# A minibinder against Chlorobium RecX

This site on RecX, a regulatory protein from Chlorobium, posed a mixed chemical problem: methionines and leucines lay on a helical surface among lysines and arginines, so a binder had to accommodate both greasy side chains and positive charge. All structures and binding effects here were computed, not measured.

Target sequence: MKSEKTAVKQPPTPGETMMLALKLLGLRNHSIAELERKLLSKNCPENGTAEVLEKLKERGVLDDRAFSEEFIRGRLKRRPAGSMKLKAELRKKGVADDIIDEVIKSYDGMQGAVLAAEKKMTALLRFTPTVRKKKLEIFLRNRGFGWQEIQQATLRLGEEMTEEEPPPDDEADYG

Starting binder sequence: SKREEIVEILKVAAEIVKEAMNNDGPNVVVVVDDDDDDDDVKYTPKSIRRMLLLALRLIKDLLQ

In silico complex, binder last:
């Protein structure tokens, strides 16, 4: 007496597979590979999943280039990262390298470094300018920014702090 | 068939509206980071608009 594993829960119908795909895409865009993985994890049949993905691709609803562009824009708003980290994250989402390389060319890593530094600056204001610069460089390095981006971001924010940072005391420090 | 696909997409649109109205009491607007974890479906005005526009886009193409 031998039986295969037959604990079959009602697998999603093709329409239910499409419904789940549209719900997921309504929350945010997905790479093709990411959406496929989620649908399969919800027990969607492989054939039905492939059919849904093809229809979404044909209609431009699934588009790994558009996904990658939106992903990068979202990262700039939330937690800017250097281009190498962004590439690694996109690869993890299953985006092809040629698409990644193309979309990353338009990524302004300098802007990312400045935005990341600005978001971190509030936590660093209690330190002296020299310590603040050092901590900021370490922070940006850990976010995957390159040397030139780090130097320019810390220089730019150093200039901004000099203009507006002095507390309301009458005696300015020299320097 | 294309007719069956259109019916299924219409069911999706209707279910989205139904679930958005019955979002388990709290009108939870979850502003999750765009590349965060894959969460369960959450209905916000933005996500509902996107879901419905996507459904209409597919129906339009199938009606050609």
């Amino acid at each position: 007496m031998k039986s295969e594993k037959t604990a079959v829960k009602q697998p999603p119908t093709p329409g239910e597979t499409m419904m789940l795909a549209l719900k997921l895409l309504g929350l945010r865009n997905h790479s093709i590979a990411e959406l496929e993985r989620k649908l399969l994890s919800k027990n969607c049949p492989e054939n039905g999943t492939a059919e849904v993905l093809e229809k979404l691709k044909e209609r431009g609803v699934l588009d790994d280039r558009a996904f990658s562009e939106e992903f990068i824009r979202g990262r700039l708003k939330r937690r800017p990262a250097g281009s190498m980290k962004l590439k690694a994250e996109l690869r993890k989402k299953g985006v092809a390298d040629d698409i990644i390389d193309e979309v990353i060319k338009s990524y302004d890593g300098m802007q990312g470094a400045v935005l990341a530094a600005e978001k971190k600056m509030t936590a660093l204001l209690r330190f002296t300018p020299t310590v603040r610069k050092k901590k900021l460089e370490i922070f940006l390095r850990n976010r995957g920014f390159g040397w030139q981006e780090i130097q320019q971001a810390t220089l730019r924010l150093g200039e901004e702090m000099t203009e507006e940072e002095p507390p309301p005391d009458d005696e300015a420090d020299y320097g | 068939s294309k007719r069956e696909e259109i019916v299924e997409i219409l069911k999706v649109a209707a279910e989205i509206v139904k679930e958005a109205m019955n979002n388990d009491g709290p009108n939870v607007v979850v502003v999750v980071d765009d590349d965060d974890d894959d969460d369960d479906v959450k209905y916000t005005p933005k996500s509902i608009r996107r879901m419905l526009l996507l459904a209409l886009r597919l129906i339009k193409d199938l009606l050609q």

The 64-residue binder presented two helices and, between them, a loop rich in aspartate. A script chose its mutations in pairs, each applied to the running best.

## The edges and middle of the helical site

The first variant combined Asp35 to Gly, in the loop, with Arg50 to Val, in the second helix. The aspartate had formed a salt bridge with target Arg75, and the arginine a hydrogen bond to the backbone of target Leu25. This variant was predicted to associate far less readily than the starting design. No reliable complex emerged, perhaps because both polar anchors were gone.

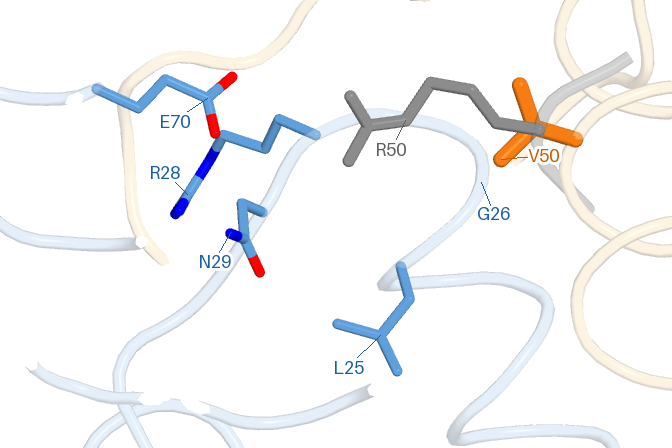
Arg50 to Val near target Leu25, Gly26 and Arg28, with the old side chain gray, the new one orange and target residues blue. These views use one predicted model apiece and draw its polar contacts as dashes; the text follows the consensus of the predictions, so the two can differ.

Glu5 to Pro altered a first-helix residue that paired with target Lys55, while Asp33 to Leu altered a loop residue with no steady partner. In the calculations, the pair appeared to compromise binding severely. The binder found no convincing placement. Proline lacks a backbone NH and may have disturbed the helix, though the leucine could also have contributed.

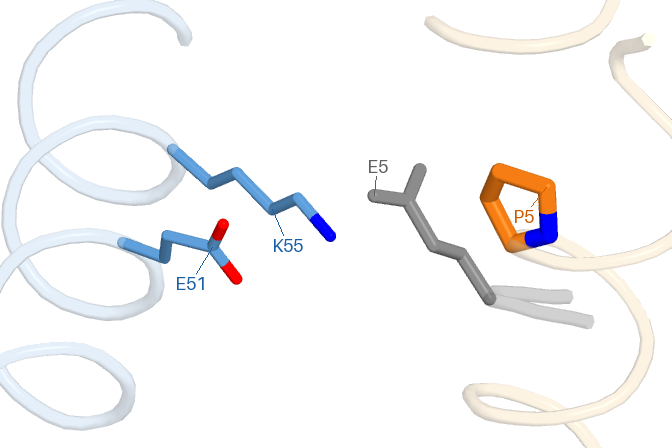
Glu5 to Pro beside target Glu51 and Lys55.

Next came Asp34 to Gln and Met51 to Ala. The loop aspartate had grazed target Arg78, and the methionine, on the second helix, had rested against target Lys23 and Gly26. Adding these mutations was expected to make binding much tighter, and the variant became the running best. Ala51 met target Leu22 and binder Tyr43 reached target Leu27, although binder Asp61 lost its salt bridge to target Arg59. Gln34 held no steady contact. Glycine offers little recess for a long side chain, so alanine may have let the helix settle better, but neither mutation was tested alone.

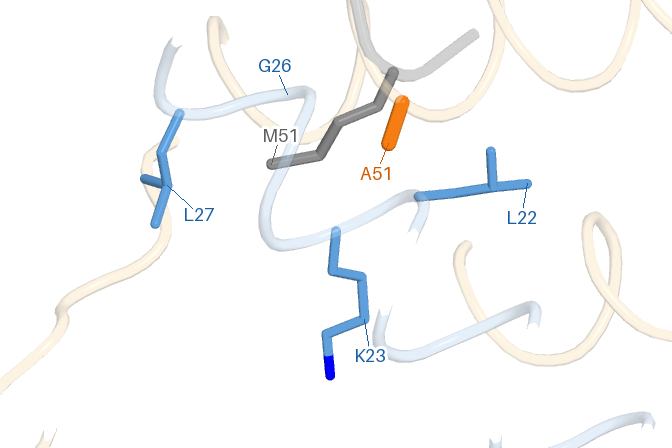
Met51 to Ala facing target Leu22, Lys23, Gly26 and Leu27.

Arg50 to Gln and Ala51 to Tyr followed. The arginine now hydrogen-bonded to the backbone of target Gly26 and Leu27, while the alanine touched target Leu22. The modelled affinity fell steeply. No dependable arrangement remained: glutamine probably could not reproduce arginine's reach, and tyrosine may have been too bulky.

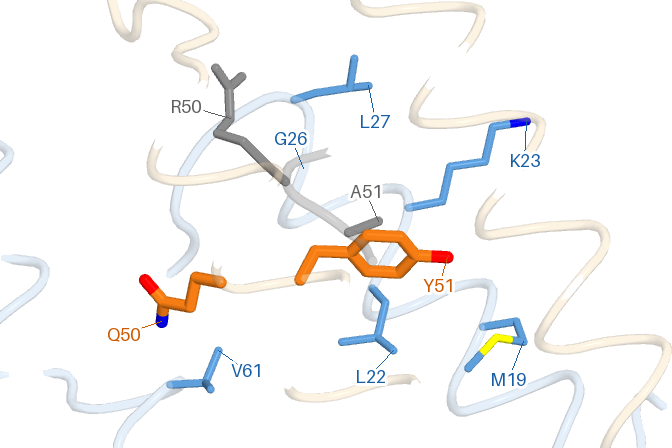
Arg50 to Gln and Ala51 to Tyr near target Leu22, Lys23, Gly26 and Leu27.

## The faces of the two helices

Farther along the second helix came Leu58 to Trp and Asp61 to Glu. The leucine had nestled among target Met18, Leu56 and Arg59, and the aspartate against that same arginine. Grafting these onto the running best loosened its predicted grip. Trp58 additionally touched target Leu22 and Lys55, but Glu61 only skimmed the arginine, and the binder's Glu5 salt bridge, Glu15 packing and Arg57 hydrogen bond disappeared. The large indole may have displaced neighbouring contacts.

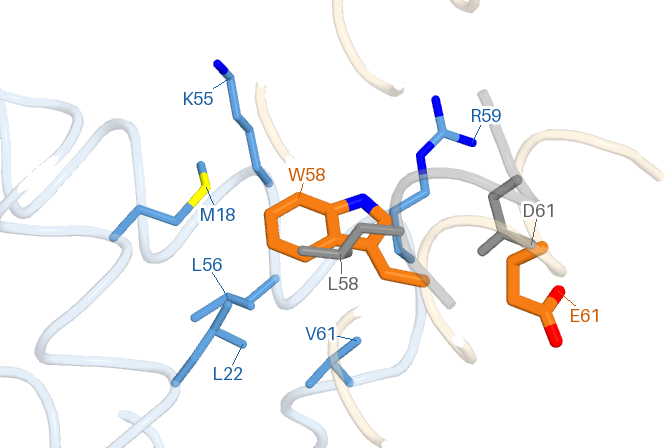
Leu58 to Trp and Asp61 to Glu near target Met18, Leu22, Leu56 and Arg59.

Ile16 to Leu changed a first-helix residue lying against target Met19 and Lys23, and Val32 to Pro a loop residue without a regular partner. This variant was predicted to associate more readily and became the running best. Leu16 kept both partners, and Pro32 gained none. Binder Ile48 now met target Lys23 and binder Leu54 met target Leu22, while binder Glu5 lost its salt bridge and binder Arg57 and Asp61 lost packing. Leucine's greater helix propensity or proline's stiffening of the loop might have helped.

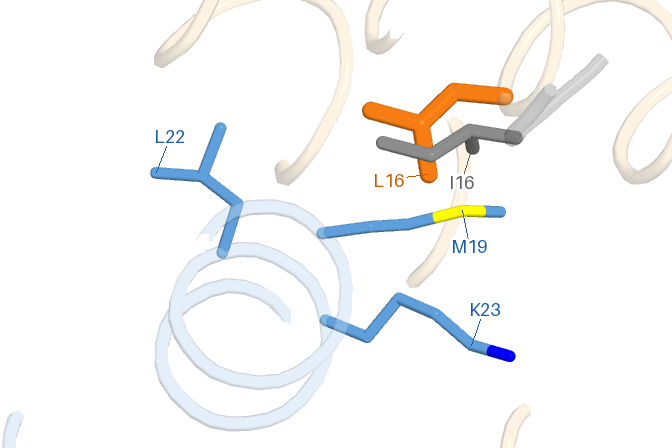
Ile16 to Leu beside target Met19, Leu22 and Lys23.

Glu5 to Met and Val12 to Ile both fell in the first helix, where the glutamate leaned on target Lys55 and the valine covered target Gly15, Met18 and Met19. Computationally, they appeared neutral, and the running best stood. The binder shifted, with Met5 still against the lysine and Ile12 against both methionines. Position 5 apparently no longer needed its charge.

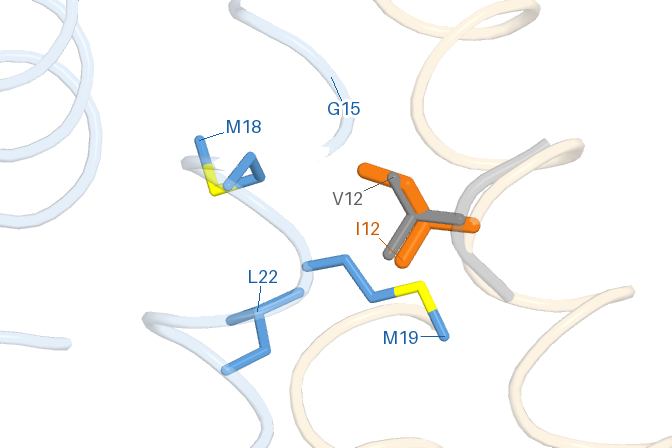
Val12 to Ile near target Gly15, Met18, Met19 and Leu22.

Asp33 to Phe was paired with Leu58 to Tyr. The aspartate had no lasting contact, whereas the leucine now sat against target Leu22, Leu56 and Arg59. Adding them was expected to make binding much weaker. Phe33 found no partner. In a shifted complex, Tyr58 exchanged the two target leucines for Met18 and Lys55, and binder Leu54 also left target Leu22. As with tryptophan, a ring seemed to fit poorly here.

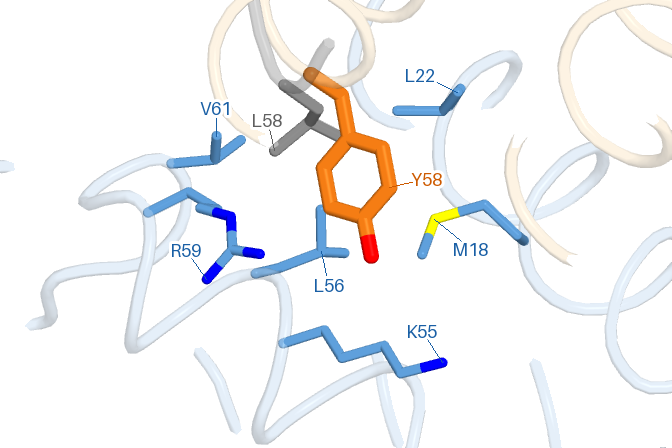
Leu58 to Tyr among target Met18, Leu22, Lys55, Leu56 and Arg59.

## The acidic loop and its helical neighbours

Asp36 to Ile replaced a loop residue with no steady partner, and Ser47 to Asp a second-helix residue touching target Leu27. Together they seemed to diminish the computed affinity sharply. The binder moved, leaving Ile36 brushing target Arg28 and Asp47 against the leucine. New salt bridges from binder Glu5 and Asp33, to target Lys55 and Arg78 respectively, did not compensate. Placing a carboxylate against leucine was plausibly costly.

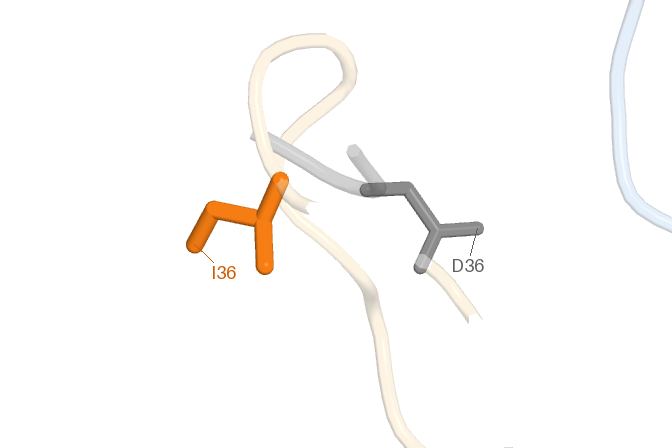
Asp36 to Ile, with the old binder overlaid on the new pose and no target residue near enough to draw.

Asp37 to Ser altered the loop's salt bridge partner for target Lys93, and Ile48 to Leu a second-helix contact with target Lys23. Grafting them on left the predicted grip about the same, and neither was kept. Leu48 preserved its contact, while Ser37 had none. After a shift, binder Asp36 paired with target Arg28 and Lys38, possibly making up the loss despite approaching target Glu34.

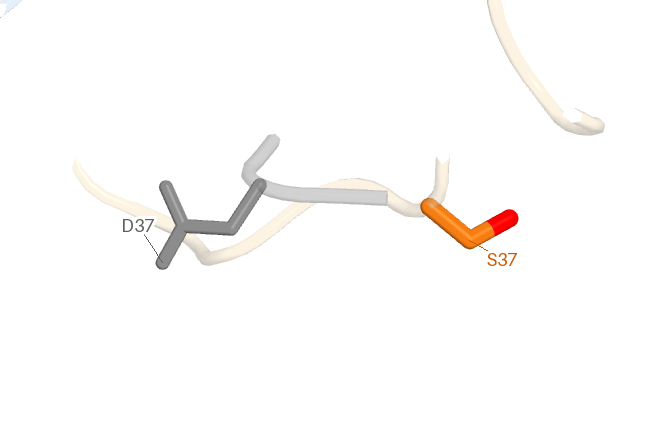
Asp37 to Ser, with the old binder overlaid on the new pose and no target residue within drawing range.

Val12 to Gln came with Asp35 to Asn. The valine had covered target Gly15, Met18 and Met19, and the aspartate now paired with target Arg78. This variant was predicted to associate far less readily. Gln12 retained only the glycine, and Asn35 had no steady partner. Either the lost hydrophobic cover or the lost salt bridge could have been responsible.

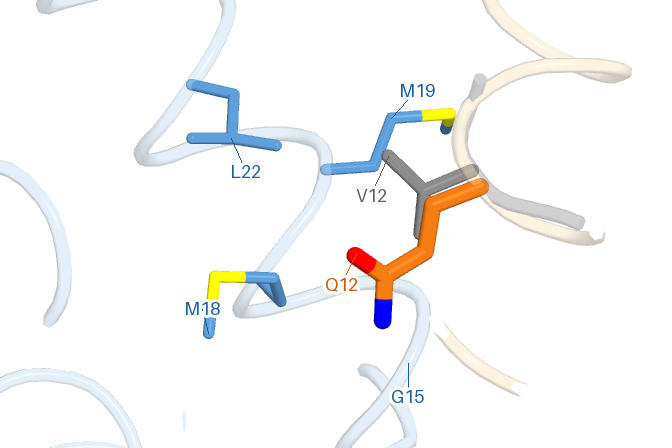
Val12 to Gln facing target Gly15, Met18, Met19 and Leu22.

Glu5 to Arg reversed the charge resting against target Lys55, while Asp36 to Ala trimmed an unpartnered loop residue. In the modelling, the pair appeared to compromise binding badly. The binder shifted, Ala36 stayed unengaged, and Arg5 lay near target Arg59. Since methionine had been tolerated, repulsion seemed a likelier explanation than loss of the glutamate.

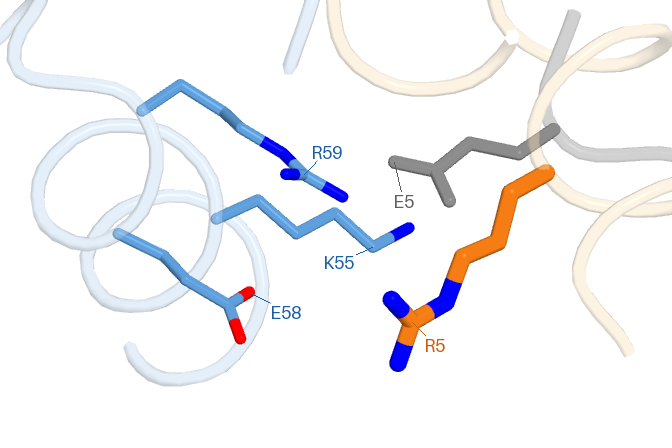
Glu5 to Arg near target Lys55, Glu58 and Arg59.

## Around the target's Leu22 and Leu27

Leu54 to Asp and Leu58 to Tyr changed adjacent turns of the second helix. Both leucines had touched target Leu22, the former also reaching target Leu25 and the latter target Leu56 and Arg59. Adding these mutations was expected to weaken binding greatly. No credible complex resulted, consistent with a charge and a bulky ring disrupting hydrophobic packing.

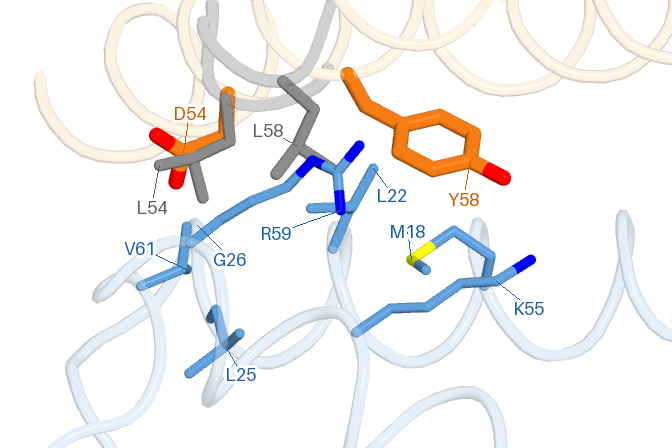
Leu54 to Asp and Leu58 to Tyr near target Met18, Leu22, Leu25 and Arg59.

Leu16 to Phe and Leu54 to Ala involved both helices, where the leucines had covered target Met19 and Lys23, and target Leu22 and Leu25, respectively. The predicted affinity dropped a long way. Phe16 extended to target Leu22, but Ala54 scarcely reached it, and the repositioned binder lost contacts through Val12 and Ile48. Extra bulk on one helix apparently could not replace packing on the other.

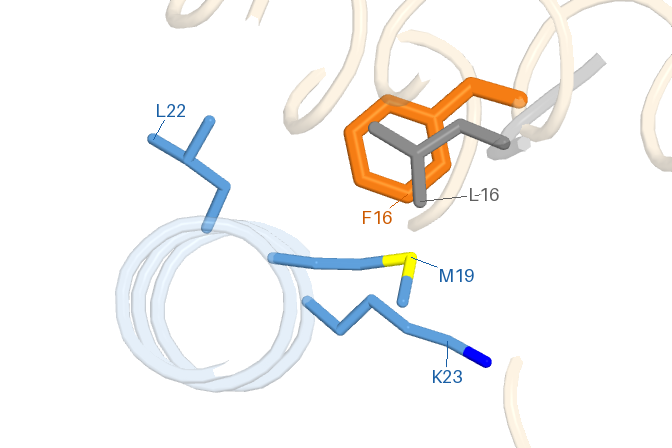
Leu16 to Phe against target Met19, Leu22 and Lys23.

Leu16 to Tyr revisited the contact with target Met19 and Lys23, alongside Asp36 to Asn at an unpartnered loop position. Grafting them onto the running best greatly loosened its modelled grip. Tyr16 added target Leu22 and a hydrogen bond to the backbone of target Met19, yet binder Val12 lost target Met18, and Asn36 remained unengaged. Like phenylalanine, tyrosine may have crowded the first helix, though lost loop charge could also have mattered.

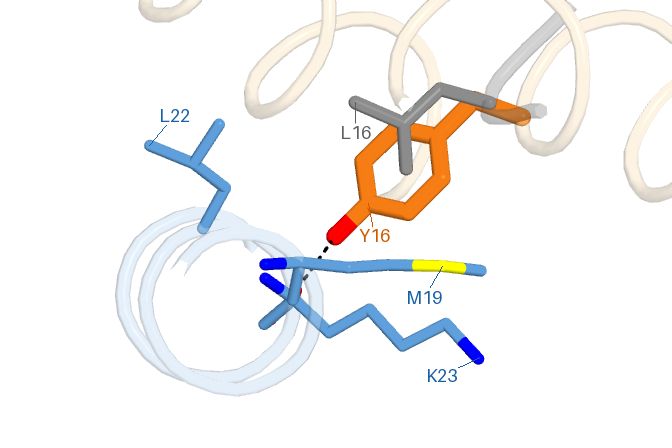
Leu16 to Tyr against target Met19, Leu22 and Lys23.

Asp37 to Asn and Val41 to Asp both lay in the loop, where the aspartate paired with target Lys93 and the valine grazed target Leu27. They seemed to leave the computed affinity intact and were not carried forward. Asn37 lost its partner while Asp41 paired with target Lys42, perhaps an even exchange.

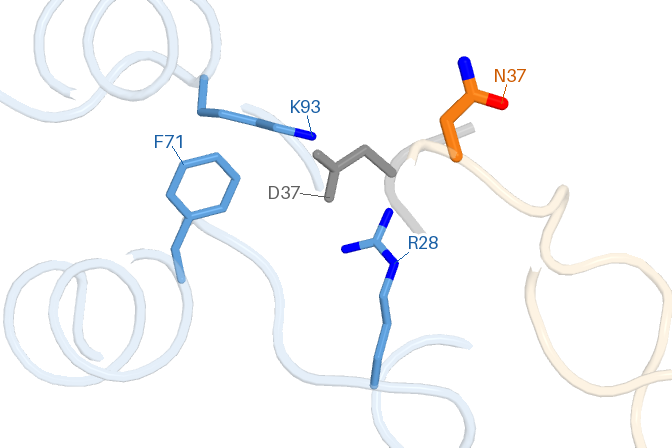
Asp37 to Asn near target Arg28, Phe71 and Lys93.

## What the RecX surface wants

The best design overall carried Ile16 to Leu, Val32 to Pro, Asp34 to Gln and Met51 to Ala. It had a confidently modelled interface and was predicted to bind far better than the start.

Final binder sequence: SKREEIVEILKVAAELVKEAMNNDGPNVVVVPDQDDDDDDVKYTPKSIRRALLLALRLIKDLLQ

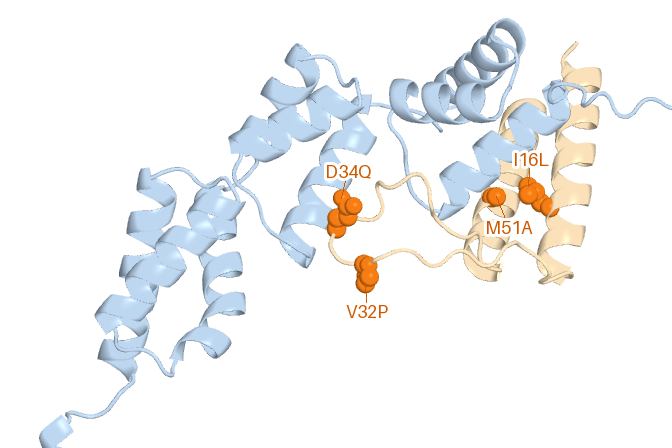
The final complex, with the target pale blue, the binder pale orange and the mutated side chains as orange spheres.

Paired mutations left individual contributions uncertain, but the predictions favored an aliphatic binder face over target Met18, Met19, Leu22 and Leu25: valine or isoleucine at 12, leucine at 16, 54 and 58, and a small residue at 51. Around it, they favored keeping binder Arg50 against the target backbone, Ser47 beside target Leu27, and acidic residues such as Glu19 and Asp35 opposite target Lys23 and Arg78.

Binder Asp37 was replaceable when another salt bridge formed. Every variant altering binder Asp33 or Asp36 was predicted to bind much worse, although neither residue had a steady contact to explain it and the accompanying mutations could have been responsible. The predictions argued against aromatic rings at binder positions 16, 51 and 58, polar residues at 12 and 54, alanine at 54, a carboxylate at 47, and proline or positive charge at 5.